User: The target is Activator of Hsp90 ATPase homologue 1/2-like C-terminal domain-containing protein.

Target sequence: MTGITDEGIEIDREFAAPPSAVFAAWTTAASFARWFGGREVQVPLDGLDFRAEAGREWTAMMVLPDGSTIDWAGEFLEVDPPSRLVMTLTDRPAEGERAVLTVELTPTEAGTRMRMTQQTPGFTDEQRLGTIAGWQTFLDVLGEIAEG

Starting binder: SREEKDRLLAEFLRELEREQRRAYEEFAREHPRGGAEELERARRALDEVLGEQVPRISEFRRRNGLPPRDFLNAWNFLFYERDRLFREYARRNR

Co-folded model of the target and the binder:
Amino acid sequence: MTGITDEGIEIDREFAAPPSAVFAAWTTAASFARWFGGREVQVPLDGLDFRAEAGREWTAMMVLPDGSTIDWAGEFLEVDPPSRLVMTLTDRPAEGERAVLTVELTPTEAGTRMRMTQQTPGFTDEQRLGTIAGWQTFLDVLGEIAEG
Amino acid sequence: SREEKDRLLAEFLRELEREQRRAYEEFAREHPRGGAEELERARRALDEVLGEQVPRISEFRRRNGLPPRDFLNAWNFLFYERDRLFREYARRNR
Repeated sequence: MTGITDEGIEIDREFAAPPSAVFAAWTTAASFARWFGGREVQVPLDGLDFRAEAGREWTAMMVLPDGSTIDWAGEFLEVDPPSRLVMTLTDRPAEGERAVLTVELTPTEAGTRMRMTQQTPGFTDEQRLGTIAGWQTFLDVLGEIAEG
Repeated sequence: SREEKDRLLAEFLRELEREQRRAYEEFAREHPRGGAEELERARRALDEVLGEQVPRISEFRRRNGLPPRDFLNAWNFLFYERDRLFREYARRNR
């Protein structure tokens, strides 16, 4: 169930695509750049280093509608196609703690059920709600990519 | 403090959310039933309000020394709320 949890946030979504397509949308650099920025936020490919292999670091630059930027970084911890991805992420790469993001994909009759969690240490509930809303807008684009 | 800034941002976002709801309620009063054309008009009306709110969020963030992450969170919260209002209109007018 989508909402705030003890350790952060959880998002439950259904996609009308098989788990392999949803997983590919999460793990392919060109796809990531299209959905992580959403419709109104950009992730330029030339600022993206995103190779989904366990132990690999990743970086991305996100450009916001007002022209400001966020530098994202993380590490792939588990890459288990087509069902499970675990990675870390931070919007403060120079500062330290990185949140763990977990994606679990289960086949359904109509496609895929995704359960996504993300740690949000130090966030207020308002920041957690905004983080959920952000992911939902990104996941709308991810769904379009996966569903073809 | 960080907590004080979060409280100020939350209050600001509630104000912006109220603006979205006011625009929605005005539209819904003028268009109490709707087909596909009215649904598209409702979506455009809400998009217009949200588009006008972007520079105000940016100014609020800069004036209060908030990092770009707070803009991202504010933007996405308001975008999600705009979609919720649109779905409410669509549901009412079936």

All structures and binding outcomes here are computed, not measured.

What does F71Y do in the binder's third helix?

Reply: Phe71 rests against target Leu64 and Pro65. Predicted binding stays about level, so the starting binder remains the reference. Tyr71, with its added hydroxyl, keeps no steady target contact, and it is unclear why this costs nothing here.

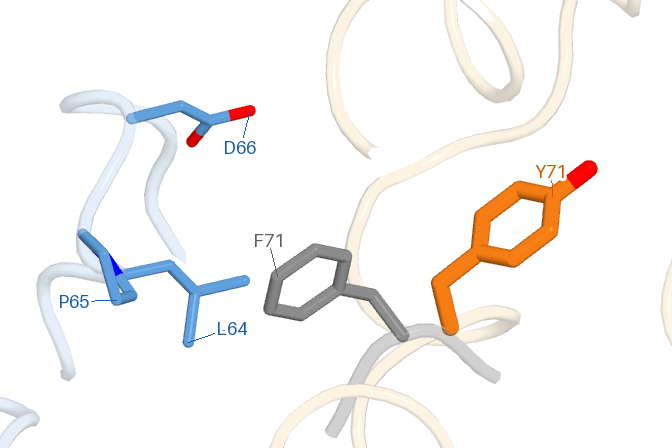
F71Y with the old side chain in gray, the new one in orange, and target Leu64, Pro65 and Asp66 in blue. These views use one predicted model apiece and draw its polar contacts as dashes; the text counts only contacts that most of the models share.

User: What about D6N in the first helix with L39E in the second?

Reply: Asp6 grazes target Thr124 and Gln127, while Leu39 has no lasting target contact. The modelled interaction is essentially unchanged, and neither swap is kept. Neither new residue engages the target, which probably explains the tolerance.

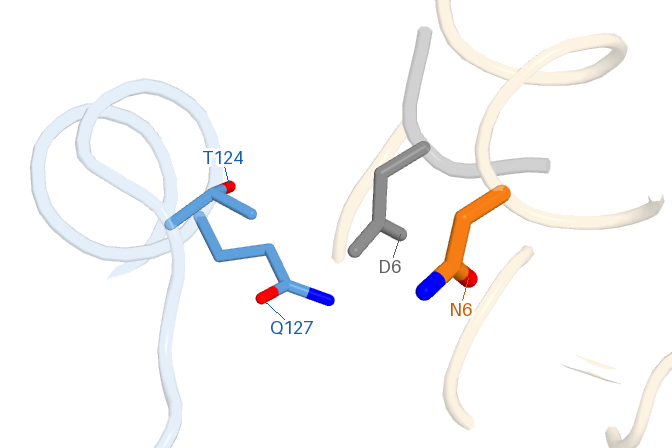
D6N beside target Thr124 and Gln127.

User: How does F77S fare in the third helix?

Reply: Phe77 only brushes target Gly130 and Ala133. The candidate is predicted to bind about as well as the reference, which stays. Ser77 has no steady target contact, and binder Arg69 now meets target Trp72. The ring seems to contribute little.

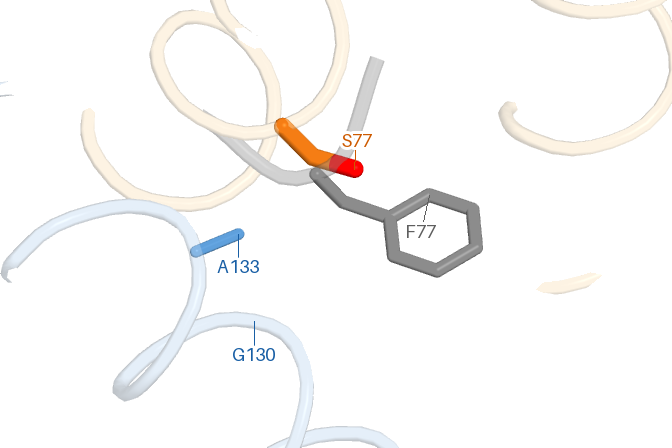
F77S near target Gly130 and Ala133.

User: And F77I, together with E26R in the first helix?

Reply: Phe77 has the same faint contacts, and Glu26 has no regular partner on the target. The pair brings a predicted gain and becomes the reference. Ile77 settles against target Gly130, while Arg26 stays out of the interface. A branched hydrophobic group may suit the helix surface that glycine leaves open, though neither swap is isolated.

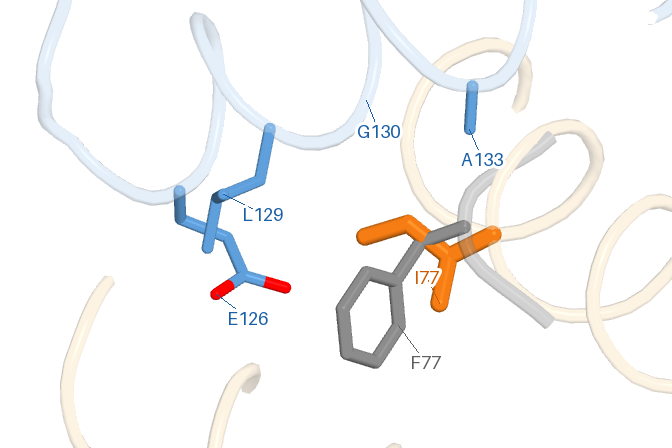
F77I with target Glu126, Leu129, Gly130 and Ala133.

User: What happens with A10V in the first helix and D70E in the third?

Reply: Ala10 lightly touches target Glu126, and Asp70 does the same with target Gln127. There is no clear predicted change, so the reference holds. Val10 sits more fully against that glutamate, and Glu70 still only skims the glutamine. The added contact is apparently too small to matter.

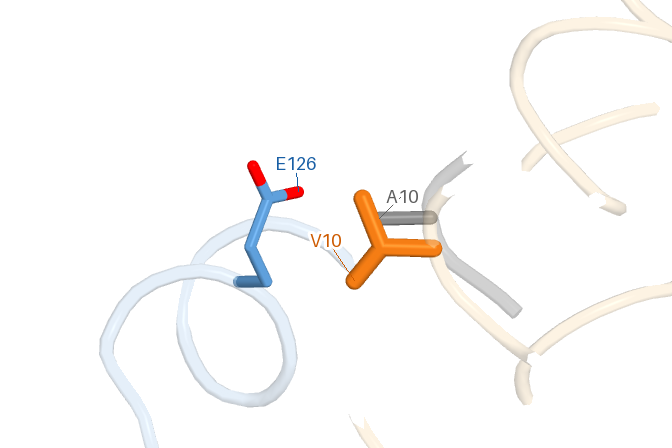
A10V next to target Glu126.

User: What does S58Y do in the second helix?

Reply: Ser58 lies against target Asp66 and hydrogen bonds to it. This candidate is predicted to bind more weakly and is set aside. Tyr58 still touches the aspartate but lacks the hydrogen bond, and binder Phe71 loses target Pro65. The ring probably carries the hydroxyl too far out for this loop.

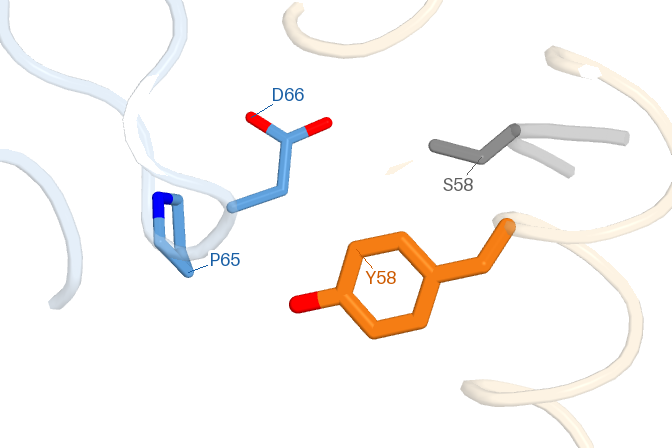
S58Y beside target Pro65 and Asp66.

User: How about N76H and D83H, both in the third helix?

Reply: Asn76 contacts target Ala133 and Gly134, and Asp83 sits near the like charge of target Asp140. The modelled interaction gets weaker, so both swaps are dropped. His76 meets target Gly134 and Phe138, while His83 has no steady partner. Relieving repulsion would normally help, so a poor fit of the ring at 76 is plausible, but the effects cannot be separated.

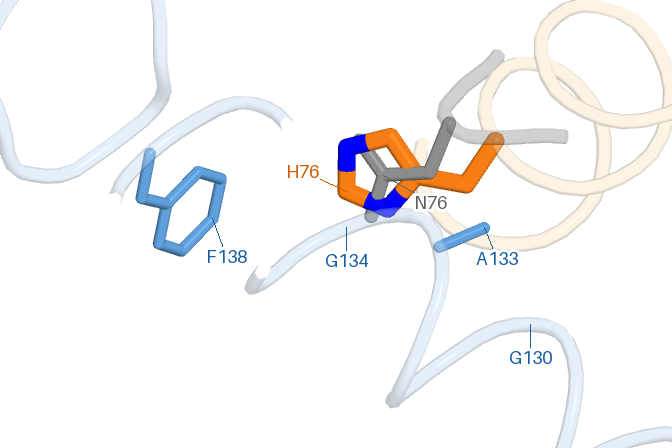
N76H with target Gly130, Ala133, Gly134 and Phe138.

User: What follows from R69Y, early in the third helix?

Reply: Arg69 leans on target Asp91 and forms a salt bridge with it. Predicted binding hardly moves, and the reference keeps arginine. Tyr69 lies against target Ile70 and Arg92. Binder Asp70 gains a salt bridge to that arginine, and binder Val54 reaches target Pro65 and Asp66. However, binder Ser58 loses its hydrogen bond, and binder Phe71 leaves target Leu64 and Pro65. These changes may cancel out.

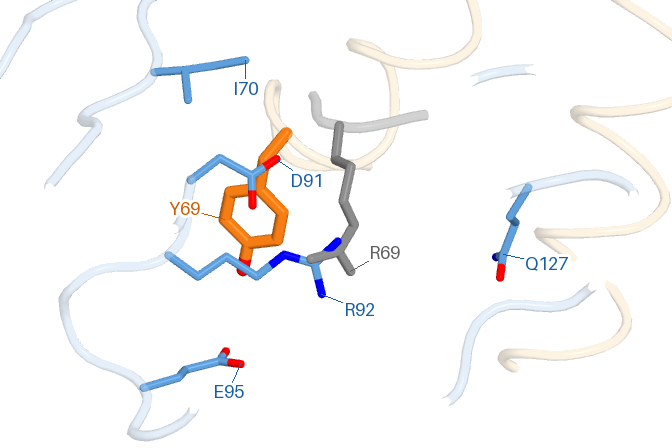
R69Y among target Ile70, Asp91 and Arg92.

User: And E17K in the first helix?

Reply: Glu17 makes no steady contact with the target. With lysine, the candidate is predicted to bind more tightly and becomes the reference. Lys17 forms a salt bridge with target Glu126, so complementary charge is the likely reason. The pose also shifts: binder Val54 meets target Glu40 and binder Ser58 bonds to the backbone of target Asp66, while some third-helix contacts lapse, including that of Pro68 with target Ser68.

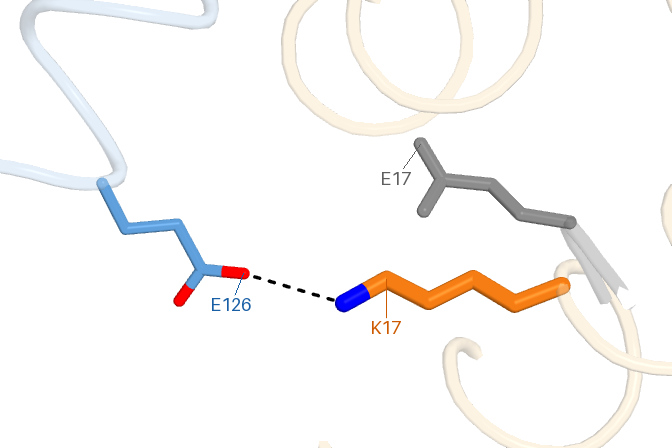
E17K beside target Glu126.

User: What about F79I in the third helix?

Reply: Phe79 covers Ala133, Gly134 and Thr137 on a target helix. The predicted gain is large, and the swap is carried forward. Ile79 keeps the alanine and threonine contacts. Binder Pro68 now rests on target Ser68 and Thr69, and binder Arg69 on target Asp91, although the recent contacts of binder Val54 and Ser58 go. The smaller side chain may let the whole third helix seat better.

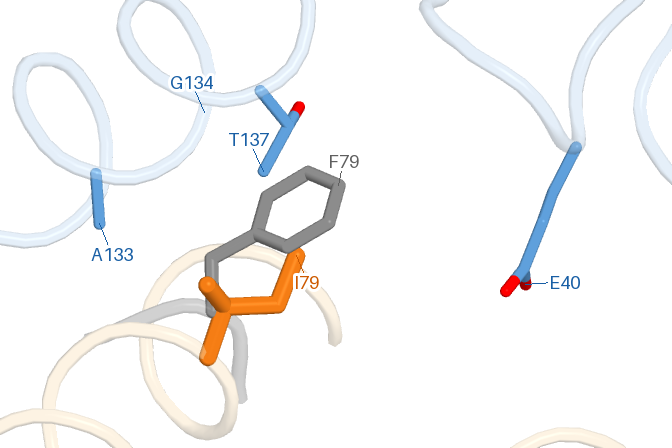
F79I with target Glu40, Ala133, Gly134 and Thr137.

User: How do N76F and Y80E fare in that same binder helix?

Reply: Asn76 now sits against target Gly130 and Gly134, and Tyr80 against target Leu129. The result is a predicted loss, leaving the reference in place. Phe76 keeps both glycines and adds target Thr131 and Phe138, while Glu80 touches target Leu129 and Ala133. Further along, binder Pro68 loses target Ser68 and Thr69. Bulk at 76 could disturb the helix's seating, or charge at 80 could suit its nonpolar neighbours poorly.

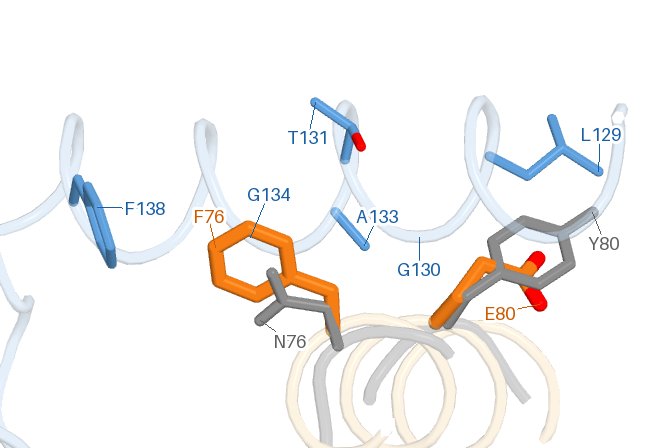
N76F and Y80E with target Leu129, Gly130, Thr131, Ala133, Gly134 and Phe138.

User: What do W75Y and I77Q do, also in the third helix?

Reply: Trp75 contacts target Glu40, Val41 and Pro65, while Ile77 now contacts target Glu126 and Gln127. Weaker binding is predicted, and neither swap stays. Tyr75 retains the same partners, but Gln77 moves to target Gly130, and binder Lys17 loses its salt bridge despite new contacts elsewhere. The smaller ring may cover less surface, or glutamine may shift the local fit.

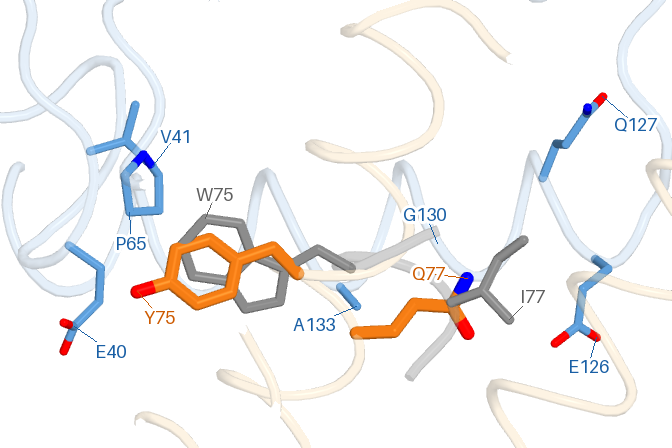
W75Y and I77Q with target Glu40, Val41, Pro65, Glu126, Gln127 and Gly130.

User: What does F71Y do in the current reference?

Reply: Phe71 here lies against target Leu64, Pro65 and Asp66. The modelled interaction gets much weaker, so phenylalanine stays. Tyr71 loses the proline and the pose shifts. Binder Arg14 replaces Lys17 in pairing with target Glu126, and binder Ser58 and Pro68 lose contacts. Since the same swap is neutral in the starting binder, the hydroxyl's cost probably depends on how the rest of the binder sits.

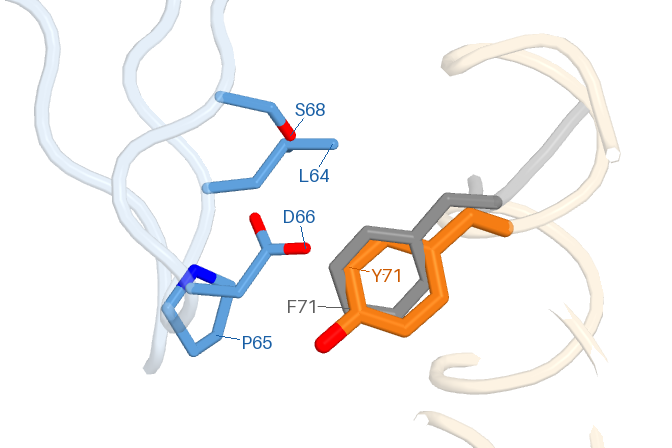
F71Y beside target Leu64, Pro65, Asp66 and Ser68.

User: And Y80Q alone, in the third helix?

Reply: Tyr80 rests on target Leu129. This swap gives a predicted loss and is not kept. Gln80 reaches target Ala133 and Gln136 and hydrogen bonds to target Thr137, but the binder moves, and its Lys17 and Arg61 both lose their salt bridges. The aromatic ring may support a pose worth more than the new hydrogen bond.

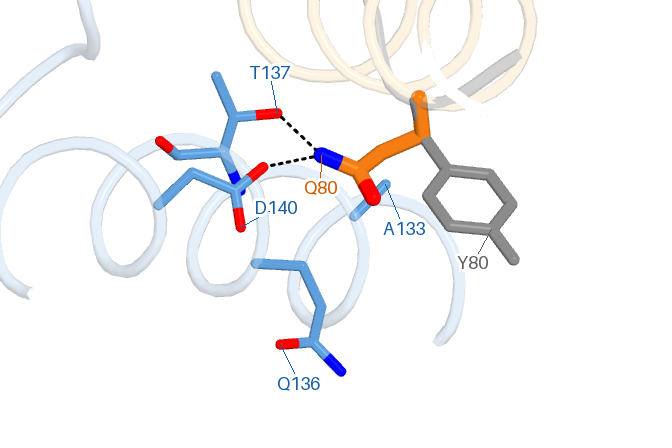
Y80Q, with the old binder laid onto the new pose, near target Ala133, Gln136, Thr137 and Asp140.

User: What happens with R61E in the second helix and R69D in the third?

Reply: Arg61 forms a salt bridge with target Asp66, and Arg69 touches target Asp91 and the like-charged Arg92. The candidate is predicted to bind far more weakly, so the reference stands. Glu61 has no steady target contact. Asp69 pairs with target Arg92 but sits near the negative charge of target Asp91. The lost bridge and new repulsion may both contribute.

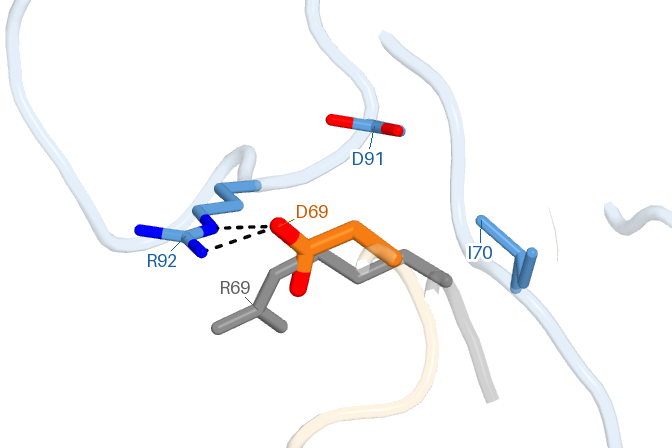
R69D with target Ile70, Asp91 and Arg92.

User: How about R61V with F71R?

Reply: Both original residues address one stretch of the target, Arg61 pairing with its Asp66 and Phe71 covering its Leu64, Pro65 and Asp66. A large predicted loss follows, and both swaps are discarded. Val61 makes no lasting target contact, while Arg71 hydrogen bonds to the backbone of target Thr69. The pose shifts and binder Lys17 loses its bridge. Removing a charge pair and a hydrophobic contact together likely unsettles this region, though their shares are unknown.

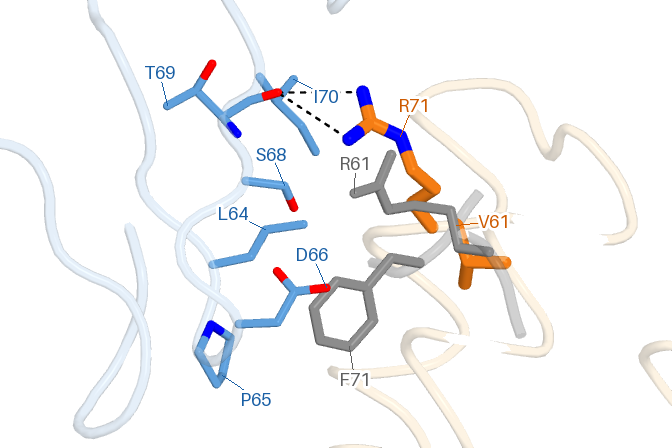
F71R and R61V with target Leu64, Pro65, Asp66, Ser68, Thr69 and Ile70.

User: Which candidate comes out best overall?

Reply: It is the one carrying E17K, E26R, F77I and F79I. It is predicted to bind far more tightly than the starting binder, and its interface is modelled with confidence.

Final binder: SREEKDRLLAEFLRELKREQRRAYERFAREHPRGGAEELERARRALDEVLGEQVPRISEFRRRNGLPPRDFLNAWNILIYERDRLFREYARRNR

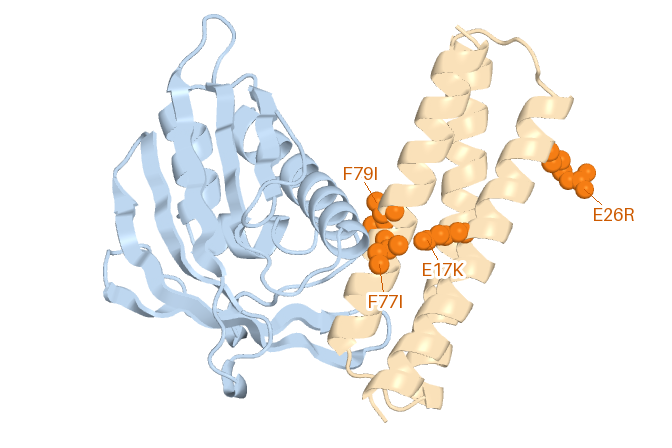
The whole final complex, with the target in pale blue, the binder in pale orange and the side chains that differ from the start as orange spheres.

User: What does this target want from a binder?

Reply: The predictions favor an interface carried by the binder's third helix, with compact side chains facing the target helix. The clearest case is Ile79 against target Ala133 and Thr137. Binder Asn76 by target Gly130 and Gly134, and binder Ile77 by target Glu126 and Gln127, fit that pattern, though their support comes from paired swaps. Aromatic groups are favored nearby: binder Phe71 on target Leu64 and Pro65, binder Tyr80 on target Leu129 and, less certainly, binder Trp75 on target Glu40, Val41 and Pro65.

The other helices supply partners for the target's acids. The predictions favor a positive residue at binder position 17 for target Glu126, and a small hydrogen bond donor at 58 plus, probably, arginine at 61 for target Asp66.

They disfavor tyrosine at 58, glutamine at 80 and, in the final setting, even an added hydroxyl at 71. Paired swaps also caution against rings at 76 and acids at 61 and 69. A new local contact often fails to improve predicted binding when established contacts elsewhere are lost.